Substitutions in an antibody Fv against a HicB-like antitoxin

The target was the HicB-like antitoxin domain-containing protein of Microvirga aerophila, possibly just one domain of it. The site spanned a helical face and the neighbouring strands and loops.

Target sequence: METIRLIVEKITLGEETAARVWSPDCSGLGIIAKSHEEAVTLANRAVADLRKSRGQDRPYETVVLRSTSDLSRRRRPGPQPLHR

Starting Fv: VH: EVQLVESGGGLVQPGGSLRLSCAASGFTVSSFAIHWVRQAPGKGLEWVASISLRSGSTSYADSVKGRFTISADTSKNTAYLQMNSLRAEDTAVYYCARGHPSSYSANYLYSYMAYWGQGTLVTVSS VL: DIQMTQSPSSLSASVGDRVTITCRASQSIGYNLAWYQQKPGKAPKLLIYSADLLESGVPSRFSGSRSGTDFTLTISSLQPEDFATYYCQQAYFFSPTITFGQGTKVEIK

Modelled complex:
Amino acid sequence: METIRLIVEKITLGEETAARVWSPDCSGLGIIAKSHEEAVTLANRAVADLRKSRGQDRPYETVVLRSTSDLSRRRRPGPQPLHR
Amino acid sequence: EVQLVESGGGLVQPGGSLRLSCAASGFTVSSFAIHWVRQAPGKGLEWVASISLRSGSTSYADSVKGRFTISADTSKNTAYLQMNSLRAEDTAVYYCARGHPSSYSANYLYSYMAYWGQGTLVTVSS
Amino acid sequence: DIQMTQSPSSLSASVGDRVTITCRASQSIGYNLAWYQQKPGKAPKLLIYSADLLESGVPSRFSGSRSGTDFTLTISSLQPEDFATYYCQQAYFFSPTITFGQGTKVEIK
């Protein structure tokens, strides 16, 4: 059983909030969505599509992990975003 | 609230040029893809061009490649479509649209079109 | 280019009817499909994205589905405000272009 980790992060696009999802276990996965829940839905579909296009038919499961970057933002002096 | 307002349409002779503008408010053009879609009178929708300033990418329909140029100016929060060597078949209402935040790609270039302007009419005729 | 073929080109239906419009992609596009509604003289309005996700503010009588390269927009109970032209659009990640179907006009009897 292969495990595909989905990293879901809160981001902003201008004044709008959104979610970004990527995976260290599925190359080329990059999704922006309106919400965490939508990001997971779209990511699960994308993983299935990418694996099929790559001939990867072994059983797998996805595991959702939350990025700590959202949680650490309030404490940062920062690297700076680079204040950007 | 997100708004897009097209301008610059009008009557032009074949071989002429026009520049369309898409003034954006309620979001920044650097954060979302901007698309131009046209609709000839009584016909369906046809995608024309897209730009993403986030990735620096542009894309064009084959029917306009080499004649049309999409661009954007972040200081004016405005996207543009420069149309050169115009033909009768370019006659249409031209809409600009903002991409939907949901995408499979960080460049946002190939996305759904969540917000649309009112359109501006371009008529190419002798 | 990915061709999107809509069916039917037009239909007439009564208020309360279940209406189904189909769109076929010329190749696999996964779930990368949107549905738009357009009324005369107005800009298109996004109804469904990612094949079956409902855009904010769109009534729940609208739904989308996918079977392979066949996509369906369903209106479960047609309302007077639903007569319009409907377009599908592919947004396939690996395509260099965006393509719309030719449209389906829904008329109320």

Nothing here was measured: every structure and every effect on binding is a prediction. Numbering runs sequentially along each chain, without an antibody scheme. Each variant was built on and compared with the best design so far, called the reference, which was initially the starting Fv.

1. Heavy-chain Ser102Gly and Tyr104His changed two CDR-H3 residues: the serine had hydrogen-bonded to target Glu38, and the tyrosine had packed against target Ile31. The variant was predicted to bring no real gain or loss, so the reference stayed. The pose shifted, His104 found no steady partner, and Gly102 took over from heavy-chain Ser103 in pairing with the backbone of target Ile32. New contacts, including light-chain ones to target Asp49, may have offset the losses.

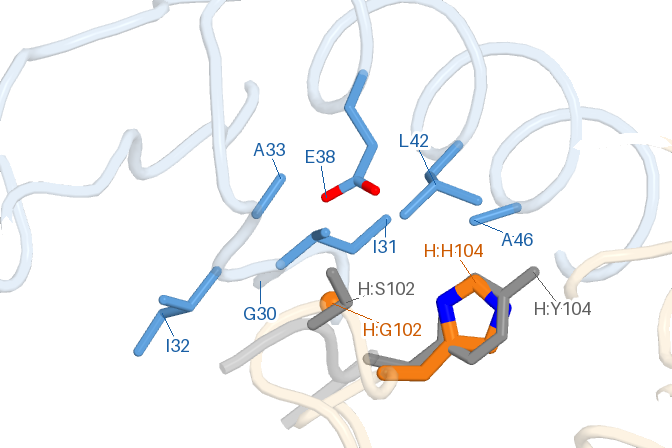
Heavy-chain Ser102Gly and Tyr104His with target Ile31, Ile32 and Glu38, showing old side chains in gray, new ones in orange and target residues in blue. Throughout, dashed lines are the polar contacts of just the one model drawn; the text follows the consensus of the predictions, so the two can differ.

2. Heavy-chain His100Leu came with light-chain Ser50Trp. The CDR-H3 histidine had packed against and hydrogen-bonded to target Lys34, while the CDR-L2 serine's backbone had bonded to target Arg45. With this pair, predicted binding weakened. No reliable pose emerged, so lost polarity and added bulk were both possible causes.

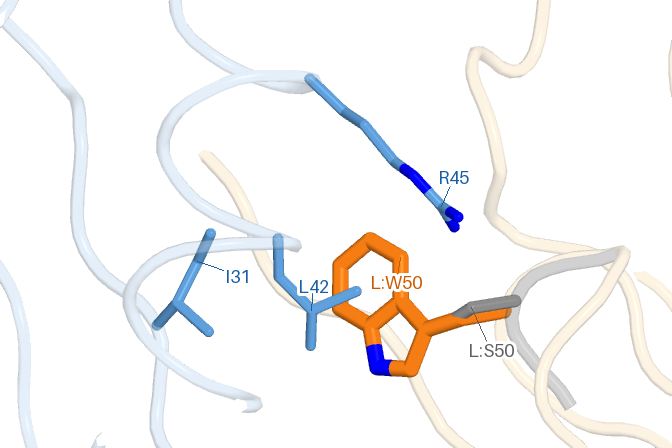
Light-chain Ser50Trp with target Ile31, Leu42 and Arg45.

3. Heavy-chain Phe32Lys and light-chain Tyr31Gln replaced CDR1 rings that had rested on target Leu13 and Arg45, respectively. I'd call the pair a heavy loser for predicted binding. The Fv could not be placed with confidence. Flexible polar side chains probably substituted poorly for flat packing surfaces, though either change could have been responsible.

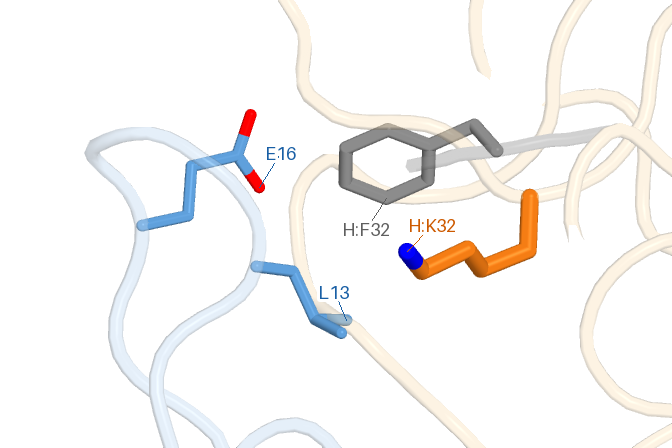
Heavy-chain Phe32Lys, laid onto the earlier pose, with target Leu13 and Glu16.

4. Light-chain Tyr49Met and Ser50Val altered a framework tyrosine that had packed against and hydrogen-bonded to target Glu38, plus the serine beside target Arg45. For this variant, the interface was predicted to bind worse. Its pose was uncertain, but methionine lacks the hydroxyl that suits a glutamate partner, which may have contributed.

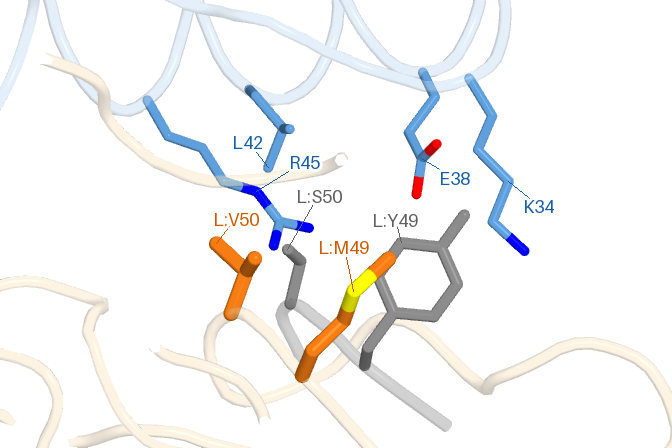
Light-chain Tyr49Met and Ser50Val with target Lys34, Glu38, Leu42 and Arg45.

5. Heavy-chain Ala106Gly removed a CDR-H3 methyl group that had only grazed target Gly30. The variant was a keeper, predicted to bind far better, and became the reference. Gly106 itself made no steady contact, but heavy-chain Ser105 gained a hydrogen bond to the target Gly30 backbone, and light-chain Ser28 and Asn32 bonded to target Lys52 and Asp49. Heavy-chain Arg98 lost its salt bridge to target Glu16, and heavy-chain Tyr108 left target Ile32. Glycine's backbone freedom plausibly let the loop, and the Fv with it, settle better.

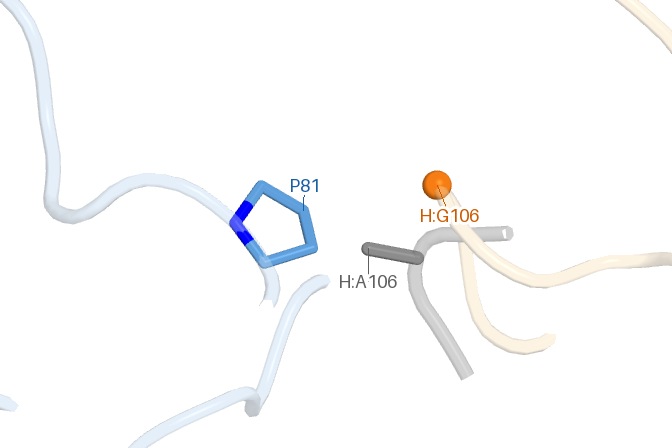
Heavy-chain Ala106Gly, with the old binder laid onto the new pose and target Pro81 drawn.

6. Light-chain Leu53Phe enlarged a CDR-L2 residue that had packed against target Glu38 and Leu42. With it, predicted binding weakened sharply. The ring kept both partners and reached target Thr41, but light-chain Ser28, Asn32 and Ser50 lost hydrogen bonds to target Lys52, Asp49 and Arg45. The extra bulk may have nudged the light chain out of position along the helix.

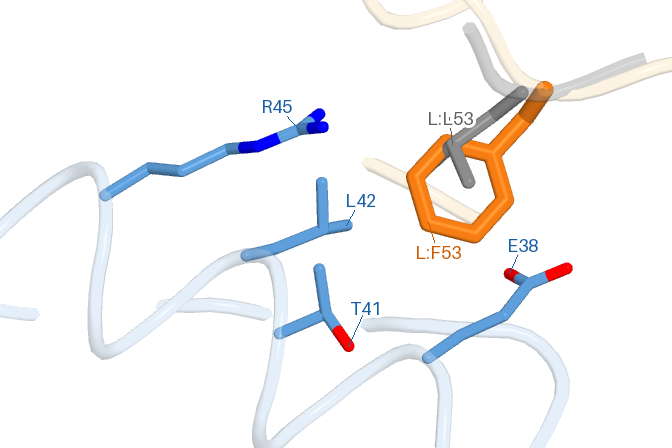
Light-chain Leu53Phe with target Glu38, Thr41, Leu42 and Arg45.

7. Heavy-chain Ser55Asn, at a CDR-H2 position with no steady contact, accompanied light-chain Leu53Gly, at the leucine resting on target Glu38 and Leu42. I'd call this a major loser for modelled binding. No dependable pose was found. Stripping away the leucine's packing seemed the likelier cause, although it was not tested alone.

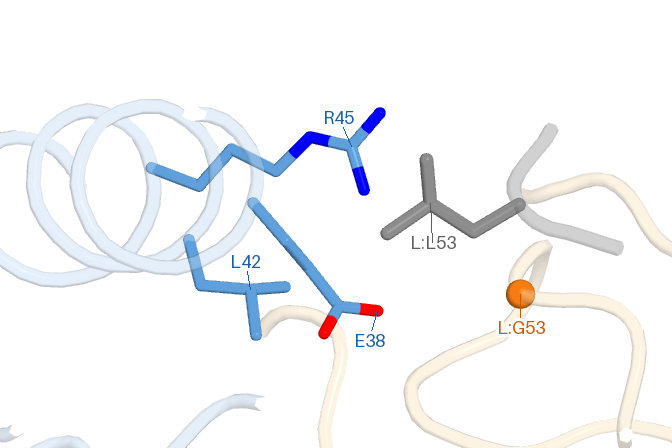
Light-chain Leu53Gly with target Glu38, Leu42 and Arg45.

8. Light-chain Tyr49Arg put a positive charge where the tyrosine had packed against and bonded to target Glu38. The interface was predicted to bind much worse. Arginine formed a salt bridge with Glu38 but also sat close to target Lys34, and light-chain Leu53 slipped off Glu38. Repulsion from the lysine and loss of the ring probably outweighed the new ion pair.

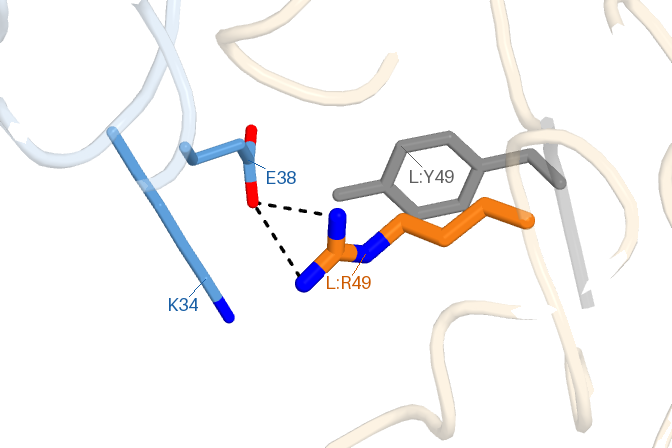
Light-chain Tyr49Arg with target Lys34 and Glu38.

9. Light-chain Gly30His added a side chain where CDR-L1 had just brushed target Asp49. The variant was one to drop, with weaker predicted binding. Histidine packed against target Arg45 and bonded to Asp49, yet the pose moved, breaking the bonds from light-chain Ser28 to target Lys52 and heavy-chain Ser105 to target Gly30. Making room for the ring apparently cost more than it returned.

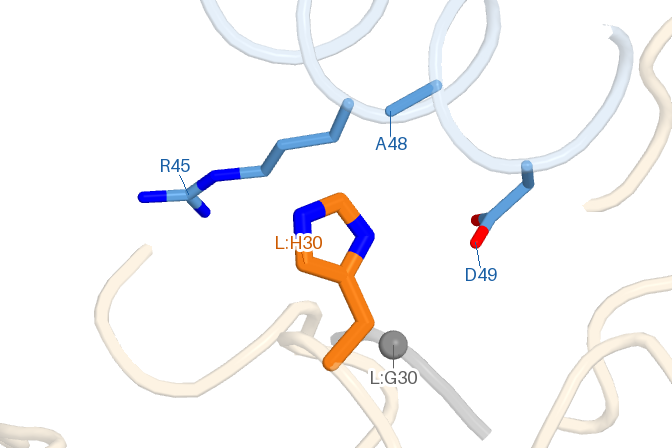
Light-chain Gly30His with target Arg45, Ala48 and Asp49.

10. Light-chain Phe93Asp changed a CDR-L3 residue that had no steady contact with the target. With it, computed binding weakened. Aspartate found no partner either, and the hydrogen bonds gained in variant 5 disappeared. The contacts did not reveal why, though the ring may have supported nearby loops.

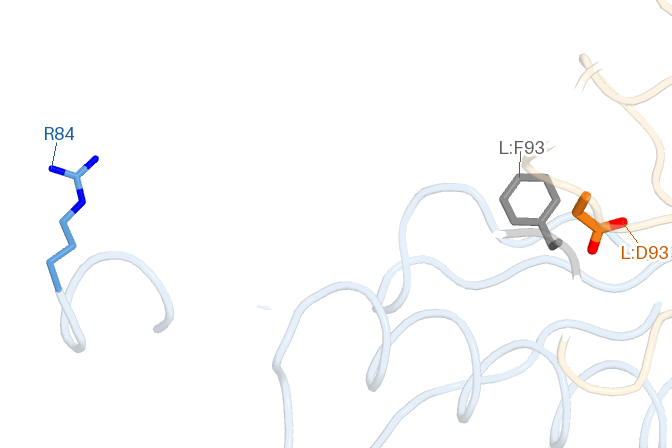
Light-chain Phe93Asp with target Arg84.

11. Light-chain Leu53Met swapped the branched side chain on target Glu38 and Leu42 for a longer, flexible one. I'd call it a loser for predicted binding. Like phenylalanine, methionine also reached target Thr41, while the light-chain bonds to target Lys52 and Asp49 broke. Leucine's compact shape seemed to matter more than hydrophobicity alone.

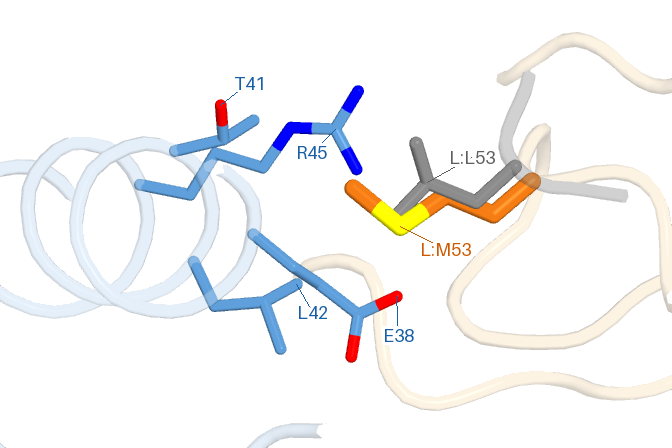
Light-chain Leu53Met with target Glu38, Thr41, Leu42 and Arg45.

12. Heavy-chain Pro101Leu and Ser103Gly altered CDR-H3 residues that were only skimming the reference's target, the proline at Ile32 and the serine along Gly30 to Ile32. The interface was predicted to bind better, and this variant became the reference. Leu101 packed against target Leu13, Ile32 and Lys34, and Gly103 paired backbone to backbone with Ile32, although heavy-chain Ser105 lost a bond to target Gly30. Fuller hydrophobic packing and a closer approach to the strand could both have helped; neither substitution was isolated.

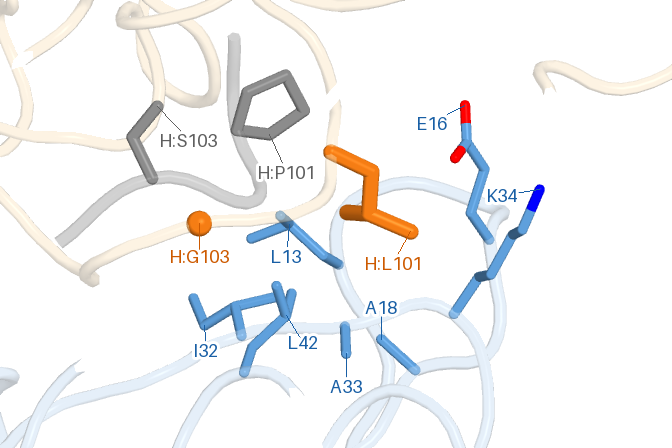
Heavy-chain Pro101Leu and Ser103Gly with target Leu13, Ile32, Ala33 and Lys34.

13. Heavy-chain Ser102Thr added a methyl group to the serine bonded to target Glu38. The variant was a drop, predicted to bind worse. Threonine kept that bond and packed against target Ala33, but light-chain hydrogen bonds to target Arg45, Asp49 and Lys52 were lost. Since glycine had been tolerated here in variant 1, albeit with a second change, the position may simply have had little spare room.

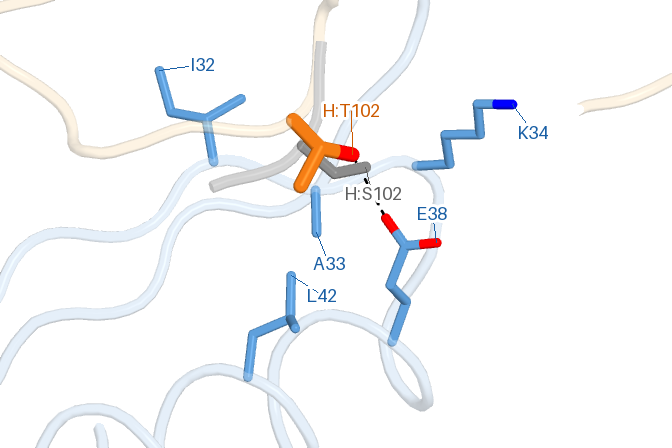
Heavy-chain Ser102Thr with target Ile32, Ala33, Lys34 and Glu38.

14. Heavy-chain Tyr104Glu came with light-chain Ser56Tyr. The tyrosine had packed against target Ile31 and Ala46 and bonded to Asp49, while the CDR-L2 serine had scarcely reached target Lys34. With both, predicted binding fell steeply. There was no trustworthy pose. Glutamate would suit hydrophobic neighbours and an aspartate less well than variant 1's histidine, but the light-chain substitution may have shared the blame.

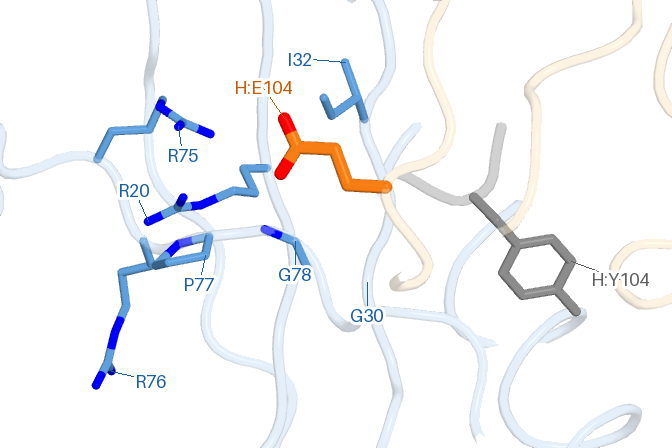
Heavy-chain Tyr104Glu, laid onto the earlier pose, with target residues including Arg20, Gly30 and Ile32.

15. Heavy-chain Gly103Glu replaced the glycine paired with the backbone of target Ile32. I'd call it a severe loser for predicted binding. Glu103 made no steady contact, and heavy-chain Ser105 stopped packing against Ile32. Serine had managed this pairing in the starting Fv, so a long, charged side chain probably kept the loop off the strand.

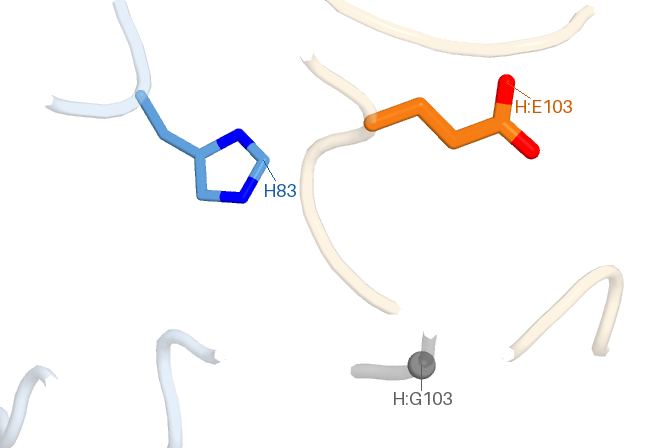
Heavy-chain Gly103Glu, with the old binder laid onto the new pose and target His83 drawn.

16. Heavy-chain Arg54Tyr in CDR-H2 was combined with light-chain Ser28Thr in CDR-L1. The arginine had lightly touched target Ile32, and the serine had bonded to target Lys52. The interface was predicted to bind worse. Tyr54 had no steady partner and Thr28 merely grazed Lys52, so the missing hydrogen bond was a plausible but unproven cause.

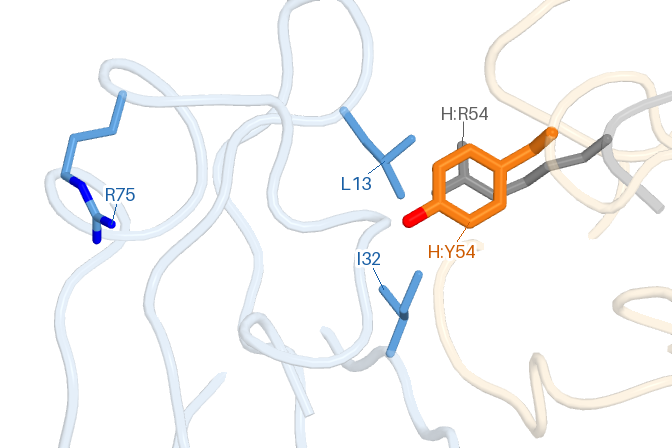
Heavy-chain Arg54Tyr with target Leu13, Ile32 and Arg75.

The best design overall was variant 12, carrying heavy-chain Pro101Leu, Ser103Gly and Ala106Gly with an unchanged light chain. It was predicted to bind far better than the starting Fv, with a confidently modelled interface.

Final Fv: VH: EVQLVESGGGLVQPGGSLRLSCAASGFTVSSFAIHWVRQAPGKGLEWVASISLRSGSTSYADSVKGRFTISADTSKNTAYLQMNSLRAEDTAVYYCARGHLSGYSGNYLYSYMAYWGQGTLVTVSS VL: DIQMTQSPSSLSASVGDRVTITCRASQSIGYNLAWYQQKPGKAPKLLIYSADLLESGVPSRFSGSRSGTDFTLTISSLQPEDFATYYCQQAYFFSPTITFGQGTKVEIK

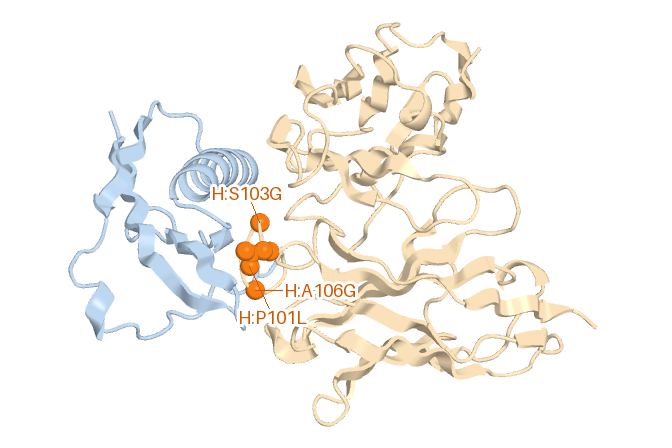
The final complex, with the target in pale blue, the binder in pale orange and side chains that differ from the start as orange spheres.

Against this target, the predictions favored a CDR-H3 lying close along Gly30 to Ile32 of the target. On the heavy chain, that meant leucine at 101 over target Leu13 and Ile32, a small serine at 102 facing target Glu38, and glycines at 103 and 106. Heavy-chain Tyr104 spanned target Ile31, Ala46 and Asp49, and Ser105 paired with the target Gly30 backbone.

Along the helix, they favored keeping the light chain's mix of packing and polar groups: Tyr49 at target Lys34 and Glu38, Leu53 on target Leu42, and Phe94 against target Asp49, Leu50 and Ser53. Light-chain Tyr31, Ser50 and Asp52 surrounded target Arg45, while Asn32 and Ser28 bonded to target Asp49 and Lys52.

They disfavored positive charge beside target Lys34, acidic residues at heavy-chain 103 or light-chain 93, and larger side chains at heavy-chain 102 or light-chain 30 and 53. Those larger residues each gained local contacts while the Fv lost hydrogen bonds elsewhere, so an added contact was only worth having when the rest of the interface stayed seated.